# A nanobody against an archaeal ABM domain

The nanobody covered a largely hydrophobic surface of its target, an ABM domain-containing protein from Archaea, where strands met flanking helices and loops. CDR3 lay against the strands and their surroundings, while CDR1 and CDR2 covered a partly charged helix and the C-terminal strand. All structures and effects on binding described here are a prediction model's best guesses, and none was measured.

Target sequence: MVYLLVKHKIKDYSKFKKAFLNNLDVVKDNGSQGGYIMRNSDDKNEVFVLLRWKDMDSFKKFSESKDTRLKSPKEGTVSNVEAWFFDDVEEF

Starting nanobody: EVQLVESGGGLVQPGGSLRLSCTASGMISNAFLMGWYRQAPGNQRELAATIIRDGKTTYADSVKGRFTISRDKNTVYLQMNSLKPEDTAVYYCHLSTVGSFLGSDHYWGQGTQVTVSS

The two are predicted to dock like this:
Amino acid sequence: MVYLLVKHKIKDYSKFKKAFLNNLDVVKDNGSQGGYIMRNSDDKNEVFVLLRWKDMDSFKKFSESKDTRLKSPKEGTVSNVEAWFFDDVEEF
Amino acid sequence: EVQLVESGGGLVQPGGSLRLSCTASGMISNAFLMGWYRQAPGNQRELAATIIRDGKTTYADSVKGRFTISRDKNTVYLQMNSLKPEDTAVYYCHLSTVGSFLGSDHYWGQGTQVTVSS
């Protein structure tokens, strides 16, 4: 199980959430096992998305997909996207 | 803006070796996969080798055992040994990043010519 955390700096949460939900079915169709969208309580223009993947190969297949729905629109973000991958994840 | 700067192409005799390199300028923590694709005249662009963030590699069958991909931070290398005339192509560096909205962004270099000829 691999977790991907993506930090976004955004301009408009409603637009970001709408674009995120439009892509959600595509991401699940390409092997994501779900996750969370989380808005920073101290900075409403910061959104974190946490996604579960079976393994890095599942995410690799997603990143190589030619599904035209998987294109990343550039609108809605104000700063660089940051990403972290986590393995050895344990739930209590 | 992400830019990919390639080097190392050239003319070499059959059986020879070349080492390609590609450095991603402006690359940040969202990089995921780097690789090399190649395109001979009249053909479609095809995968040669990839390396993902955890170090796992993938090779096309036509280059397996002869080519080795490796990565040092923002630079990817392709060591090409035992070169054949069939390896003649423009080689393109490729970068895949984690994009906004759960998408992926793809970036390509300008290409570097590899020519294997007597």
């Amino acid at each position: 199980m691999v977790y991907l955390l993506v930090k976004h700096k955004i301009k408009d949460y409603s637009k970001f959430k709408k674009a995120f939900l439009n892509n959600l079915d595509v991401v699940k169709d390409n092997g994501s096992q779900g996750g969370y969208i989380m808005r920073n309580s101290d900075d409403k223009n910061e959104v974190f998305v946490l996604l579960r993947w079976k393994d890095m190969d599942s995410f690799k297949k997603f990143s190589e997909s030619k599904d035209t729905r998987l294109k990343s629109p550039k609108e809605g973000t104000v700063s660089n996207v940051e990403a972290w991958f986590f393995d050895d994840v344990e739930e209590f | 803006e992400v830019q990919l700067v390639e080097s190392g192409g050239g003319l070499v005799q059959p059986g020879g070796s070349l080492r390609l390199s590609c450095t991603a300028s402006g690359m940040i923590s969202n990089a995921f996969l780097m690789g090399w694709y190649r395109q001979a005249p009249g053909n479609q662009r095809e995968l040669a080798a990839t390396i993902i963030r955890d170090g796992k590699t993938t090779y096309a069958d036509s280059v397996k055992g002869r080519f080795t991909i490796s990565r040092d931070k923002n630079t990817v290398y392709l060591q090409m040994n035992s070169l054949k005339p069939e390896d003649t192509a423009v080689y393109y560096c490729h970068l895949s990043t984690v994009g906004s909205f759960l998408g992926s962004d793809h970036y390509w270099g300008q290409g570097t010519q590899v020519t294997v000829s007597s």

Numbering runs sequentially along each chain, without an antibody scheme. Each candidate carried replacements in the incumbent, the best nanobody so far, and these were kept only if the prediction improved.

## The CDR loops over the strands and helices

The first candidate was L33R+S100F+S104Y. Binder L33 and S104 had rested on target K60 and S63, respectively, while S100 grazed target H8, P73 and V81. It was predicted to bind worse. The model could not place it reliably, so no contacts showed which of the larger side chains was responsible.

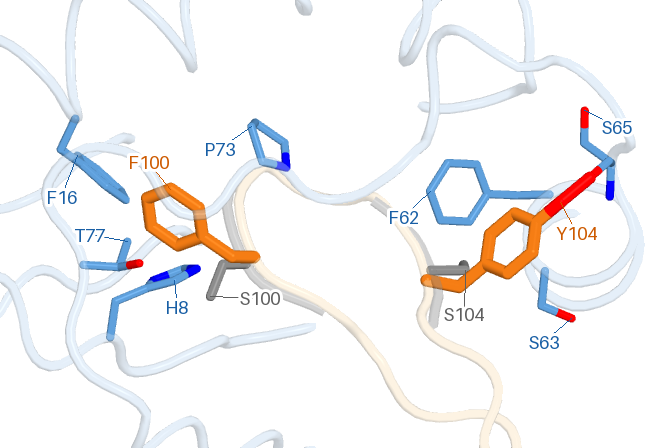
S100F and S104Y near target H8, S63 and P73, with old side chains gray, new ones orange and target residues blue. The close-ups each come from a single predicted structure, whose polar contacts are dashed; the description keeps to bonds found in a majority of the models.

V98K replaced a valine nestled among target L4, V6, F59, A83 and F85. Predicted affinity was far lower, and no dependable binding position emerged. The likely reason was that lysine brought a long, charged side chain into a hydrophobic pocket with nothing to compensate for the loss of water.

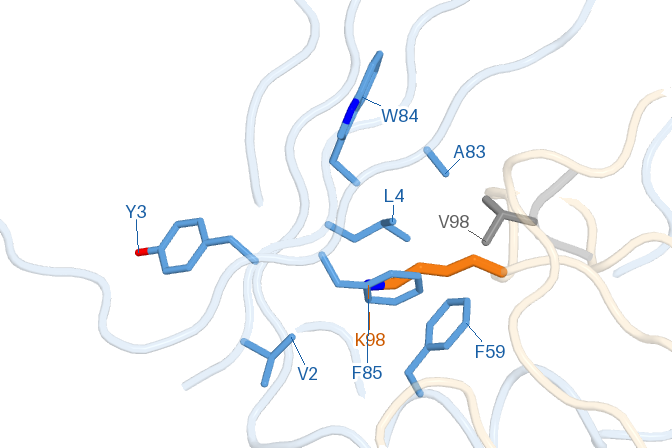
V98K laid onto the incumbent's pose, near target L4, F59, A83 and F85.

F101W enlarged a ring that had touched target F16, A19, P73 and E75, on a residue with a backbone hydrogen bond to target N23. Predicted binding was about unchanged. Tryptophan kept F16, A19 and P73 and hydrogen-bonded to target S72 in place of N23, suggesting an even trade in a roomy site.

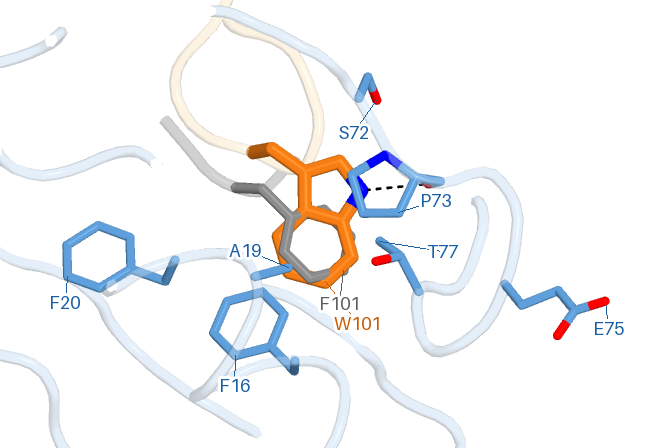
F101W among target F16, A19, S72 and P73.

L33V+F101L+L102N changed that ring, the leucine against target K60, and another against target F20, V27, V49 and L51. By the model, this candidate was about as likely to bind. L101 retained hydrophobic contacts and made a backbone hydrogen bond to target H8, while N102 met target V6, V49 and L51. These perhaps offset V33's lighter contact and the loss of binder R53's hydrogen bond to target A83.

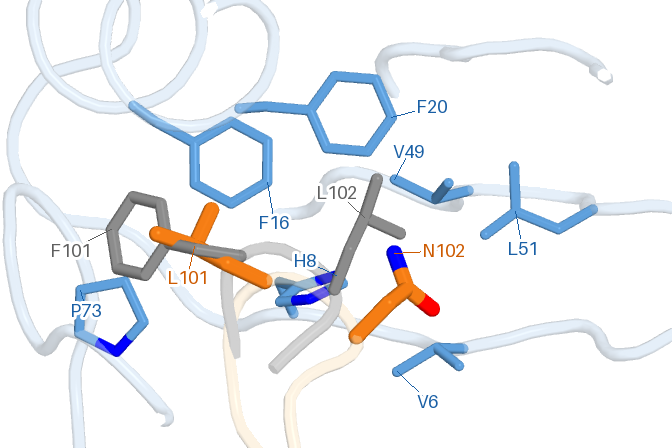
F101L and L102N near target H8, F16, V49 and L51.

In I28T+G99V+S100N, the old isoleucine had no consistent partner, and the glycine and serine only brushed the surface around target H8. Predicted affinity stayed level. N100 hydrogen-bonded to target S72, and binder F101 moved its backbone bond from target N23 to H8, apparently a rearrangement without net benefit.

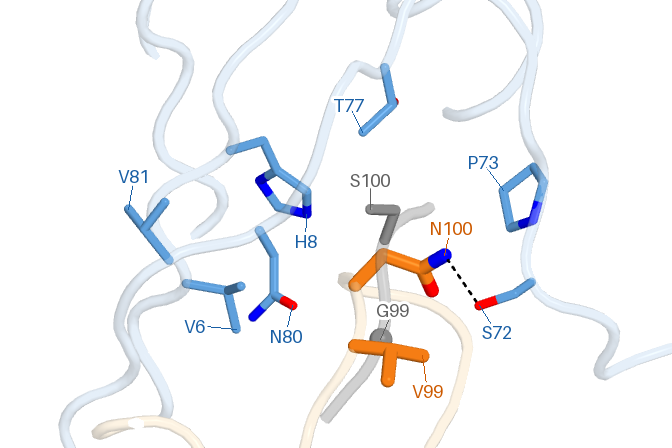
S100N and G99V near target H8, S72, P73 and N80.

N30Y+K56H+V98I altered a light contact with target V81 and A83, a salt bridge to target D57, and the pocket valine. The candidate was less likely to bind, by the model, and its placement was uncertain. Either added bulk or removal of the bridging lysine could have contributed.

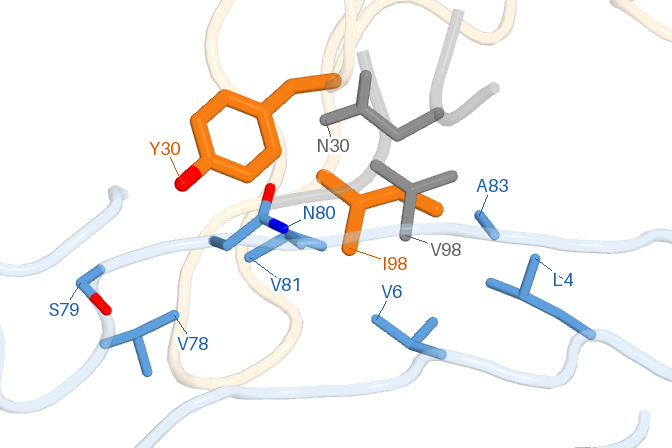
V98I and N30Y near target L4, V6, V81 and A83.

F32L+R53G+S104G trimmed side chains in every CDR. F32 had lain against target M56, F59, K60, S63 and F85; R53 had touched target F85 and bonded to the A83 backbone; S104 had met target S63. Predicted affinity was lower, with no trustworthy complex. Lost packing and the flexibility of glycine were both plausible causes.

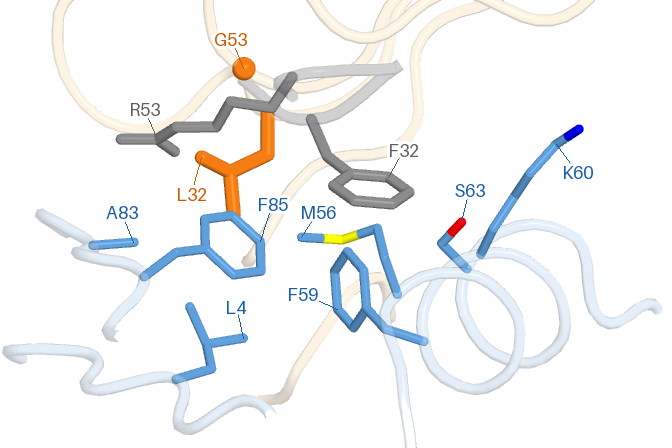
F32L and R53G near target M56, F59, A83 and F85.

S29N+T58G+G103D changed residues that had skimmed the target: S29 at E82 and A83, T58 at K60, and G103 at F62. The prediction hardly moved. N29 settled against target E82 and D103 hydrogen-bonded to target S72, but such polar contacts may only have repaid the cost of displacing water.

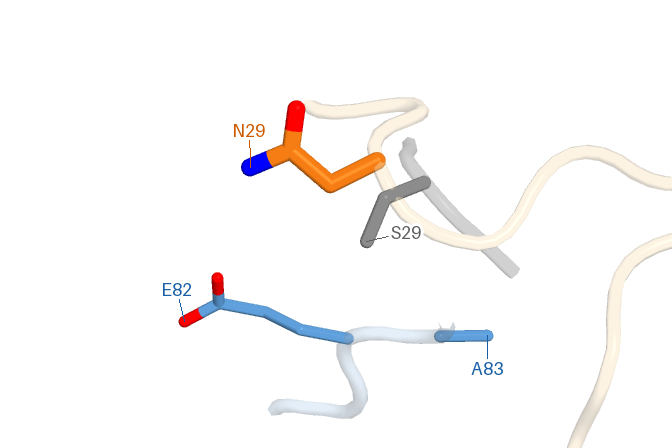
S29N beside target E82 and A83.

F32N+V98A shrank two residues that had shared target F59 and F85. This candidate was predicted to bind worse, and the model found no convincing arrangement. Reduced hydrophobic coverage was a reasonable explanation, although neither replacement was tested alone.

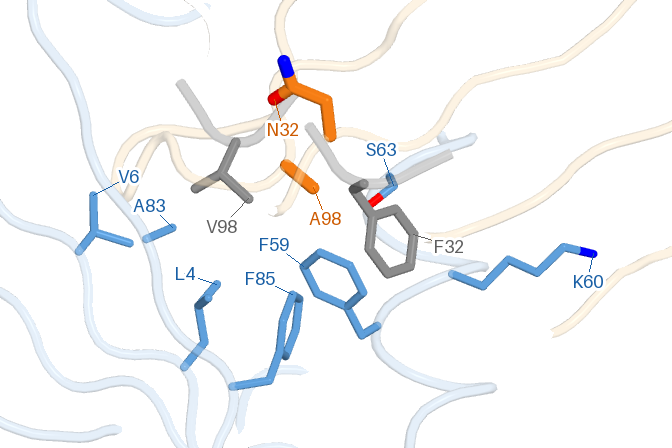
V98A and F32N near target L4, F59, K60 and F85.

T50S+V98P paired a change at the fringe of target K60 with another at the pocket valine. Predicted affinity was similar to the incumbent's. Proline still touched target L4, F59, A83 and F85, although hydrogen bonds to target A83 and N23 disappeared elsewhere. Its compact, nonpolar ring probably filled much the same space as valine.

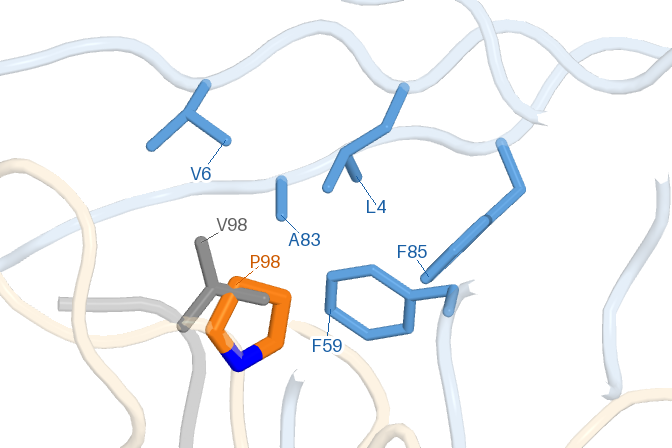
V98P among target L4, V6, F59, A83 and F85.

L33F+F101Y enlarged the leucine on target K60 and added a hydroxyl to the ring beside target F16 and A19. By the model, binding was about equally likely. F33 reached target E64, and Y101 hydrogen-bonded to the backbone of target E75 and G76. The added contacts did not explain the flat result.

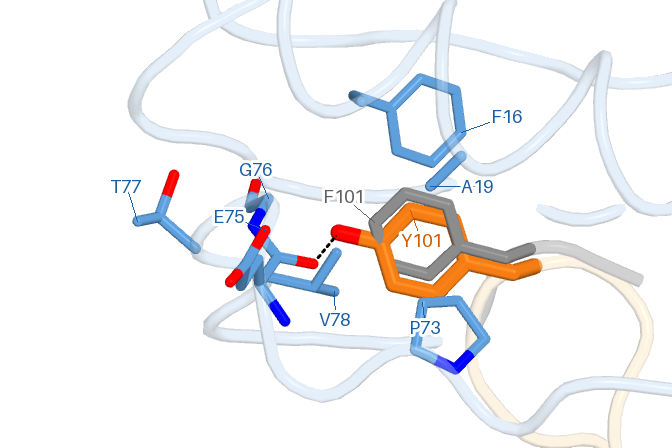
F101Y near target F16, A19, E75 and G76.

N30G+V98L+F101M removed a side chain near target V81 and A83, lengthened the pocket valine, and exchanged the ring beside target F16 for a flexible chain. Predicted affinity fell, and the binding geometry was unresolved. Because position 101 had accepted varied side chains, crowding at 98 was a plausible but unproven cause.

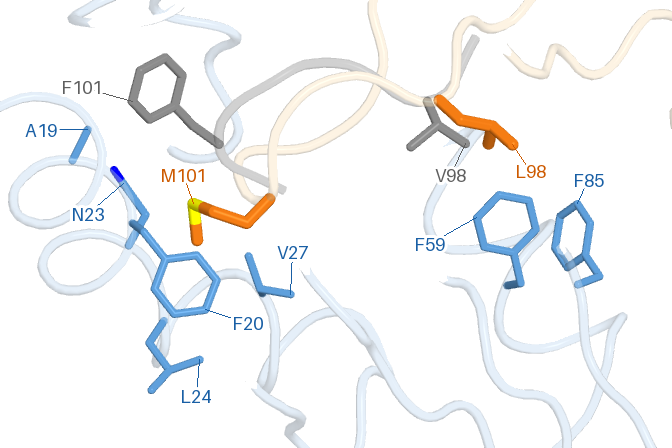
F101M and V98L near target A19, F20, F59 and F85.

S96Q+V98M+S100I replaced the pocket valine and serines lying loosely against the target, S96 by S63 and S100 by H8, P73 and V81. The candidate was predicted to bind worse and could not be positioned with confidence. Methionine may have been too long for the pocket, though the accompanying replacements clouded that reading.

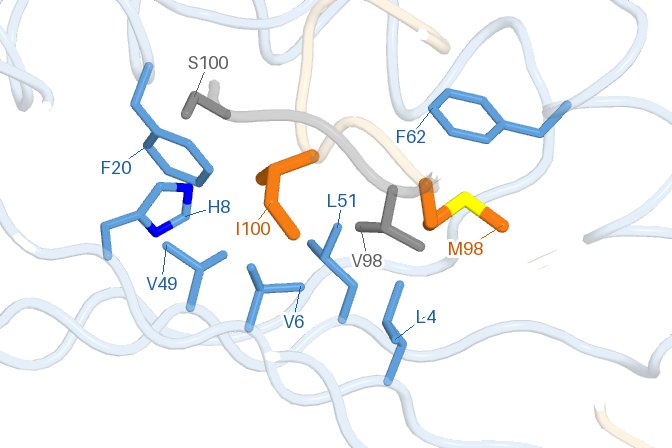
V98M and S100I near target L4, V6, H8 and F62.

## CDR3 at the target's long loop, with CDR1 and CDR2 alongside

N30S+S100P+F101Y changed two residues that had grazed target V81, along with the ring against target F16 and A19. It was predicted to bind better and became the incumbent. S30 met target A83, P100 lay against target V78 and V81, and Y101 hydrogen-bonded to target T77. Binder R53 traded its bond to A83 for contact with target M56. Proline may have steadied CDR3, but its contribution was not isolated.

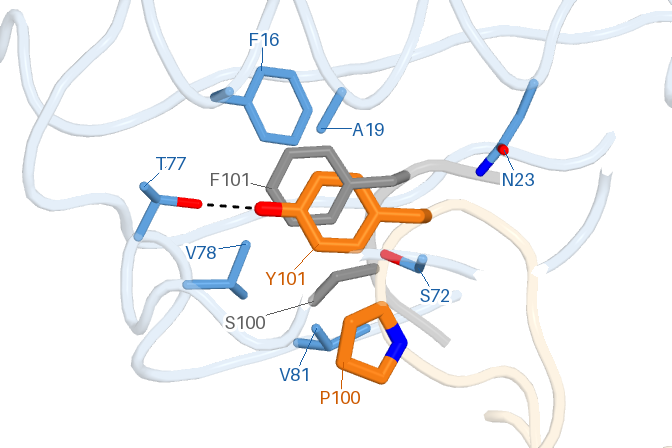
F101Y and S100P near target F16, T77, V78 and V81.

I52L+Y101F reshaped a side chain on target K60 and removed the hydroxyl from the tyrosine bonded to target T77. Predicted affinity was higher, and both replacements were carried forward. L52 spanned target M56, D57 and K60, while F101 made a backbone hydrogen bond to target H8. Binder S29 reached target W84, and binder S30 bonded to the target A83 backbone. Leucine possibly fitted the helix better, and the hydroxyl appeared dispensable.

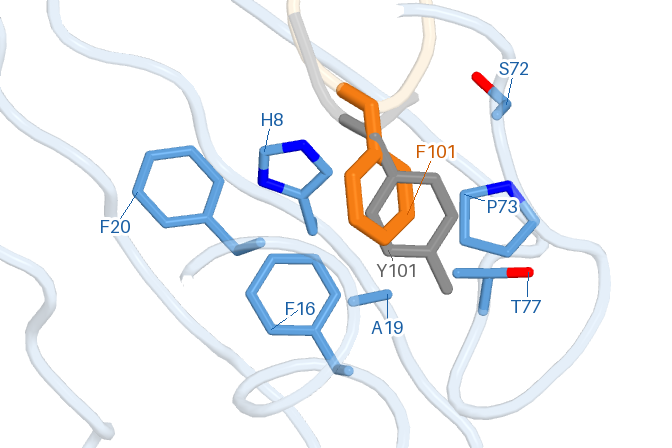
Y101F among target H8, F16, F20, P73 and T77.

G99E+P100E+L102V altered a glycine near target V81, the proline on target V78 and V81, and the leucine against target F20, V27, L51 and F62. By the model, the candidate was far less likely to bind. E99 formed a salt bridge with target K74 and E100 bonded to target S72, but V102 no longer reached F20, V27 or L51, and the recently gained bonds to target H8 and A83 vanished. The new polar contacts apparently could not repay the disrupted fit.

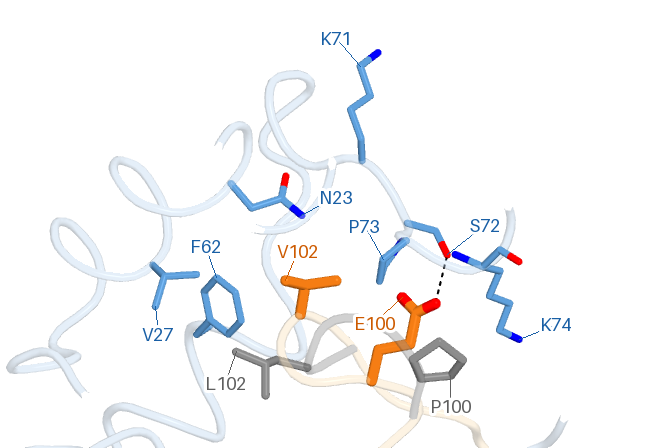
L102V and P100E near target N23, F62, S72 and P73.

P100L alone replaced the proline resting on target V78 and V81. Predicted affinity was essentially unchanged, so proline stayed. Leucine touched target K74 and S79 instead, and binder F101 lost its bond to target H8. This suggested that proline's rigidity was not essential.

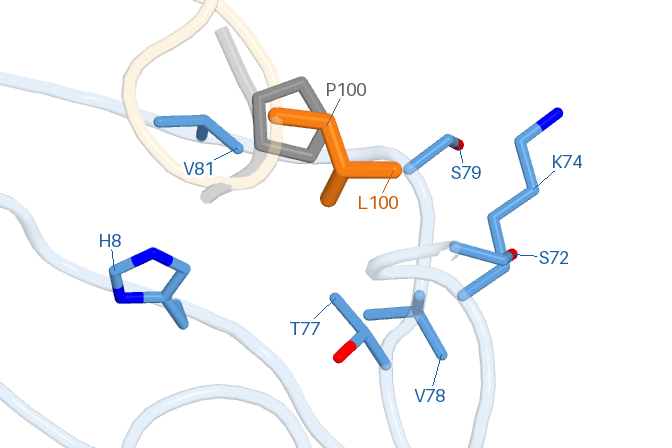
P100L near target K74, V78, S79 and V81.

## Along the helix from target M56 to E64

L52E put an acid where leucine had covered target M56, D57 and K60. The candidate was predicted to bind worse. Glutamate formed a salt bridge with K60 but also sat close to the negative D57. Binder L33 lost contact with K60, and binder R53 and D54 with M56. Repulsion and looser packing probably outweighed the bridge.

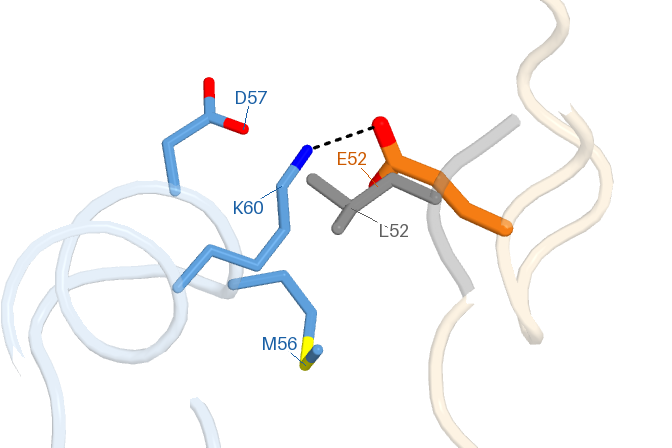
L52E beside target M56, D57 and K60.

G103R added a long side chain where glycine had only brushed target S63. Predicted affinity was higher, making this the incumbent. Arginine lay against target F62 and hydrogen-bonded to the backbone of target F62, S63 and S65. Binder L102 gained target L4, V6 and W53, although CDR3 lost contacts with target V27 and V78. Arginine likely capped the end of the helix, where exposed carbonyl oxygens welcome a positive hydrogen-bond donor. The earlier aspartate could not have played that role.

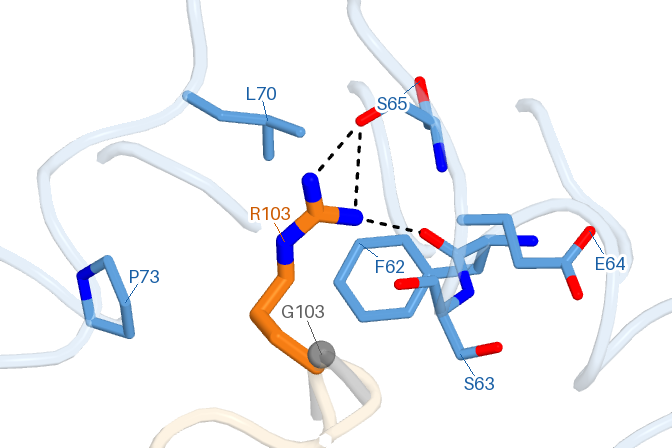
G103R beside target F62, S63, E64 and S65.

## The whole interface

The best design overall carried N30S+I52L+S100P+G103R, with position 101 back at phenylalanine. It was predicted to bind far better than the starting nanobody, and its interface was modelled with confidence.

Final sequence: EVQLVESGGGLVQPGGSLRLSCTASGMISSAFLMGWYRQAPGNQRELAATILRDGKTTYADSVKGRFTISRDKNTVYLQMNSLKPEDTAVYYCHLSTVGPFLRSDHYWGQGTQVTVSS

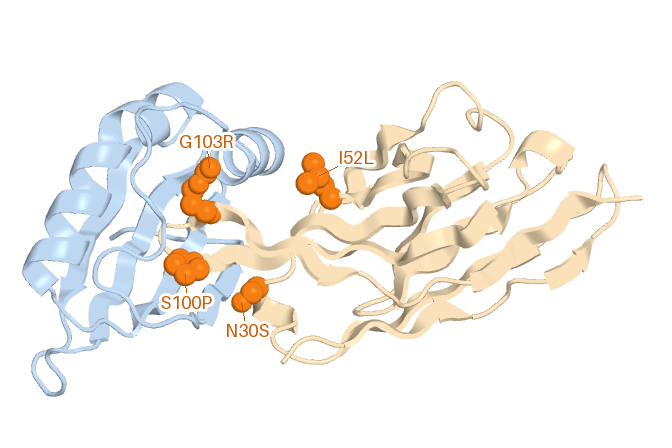
The final complex, with the target pale blue, the binder pale orange, and N30S, I52L, S100P and G103R as orange spheres.

The predictions favored a hydrophobic center built from binder positions 98, 101 and 102. Position 98 suited a compact, nonpolar residue, valine or proline. Lysine was strongly disfavored, and every combination containing alanine, isoleucine, leucine or methionine there fared worse. Position 101 accepted phenylalanine, tryptophan, tyrosine or leucine against target F16 and A19. Leucine at 102 covered the target's strands, although asparagine was tolerated in one combination.

Around that center, the model favored leucine at 52 along the helix and arginine at 103 at its end. The preferred designs also held serine at 30, proline or leucine at 100, and phenylalanine at 32, which was replaced only in combinations predicted to bind worse. The predictions argued against glutamate at 52, beside target D57, and against acids at 99 and 100 together with a shortened 102. Extra hydrogen bonds or salt bridges were not enough in themselves, and the candidates with higher predicted affinity all kept the hydrophobic center in contact.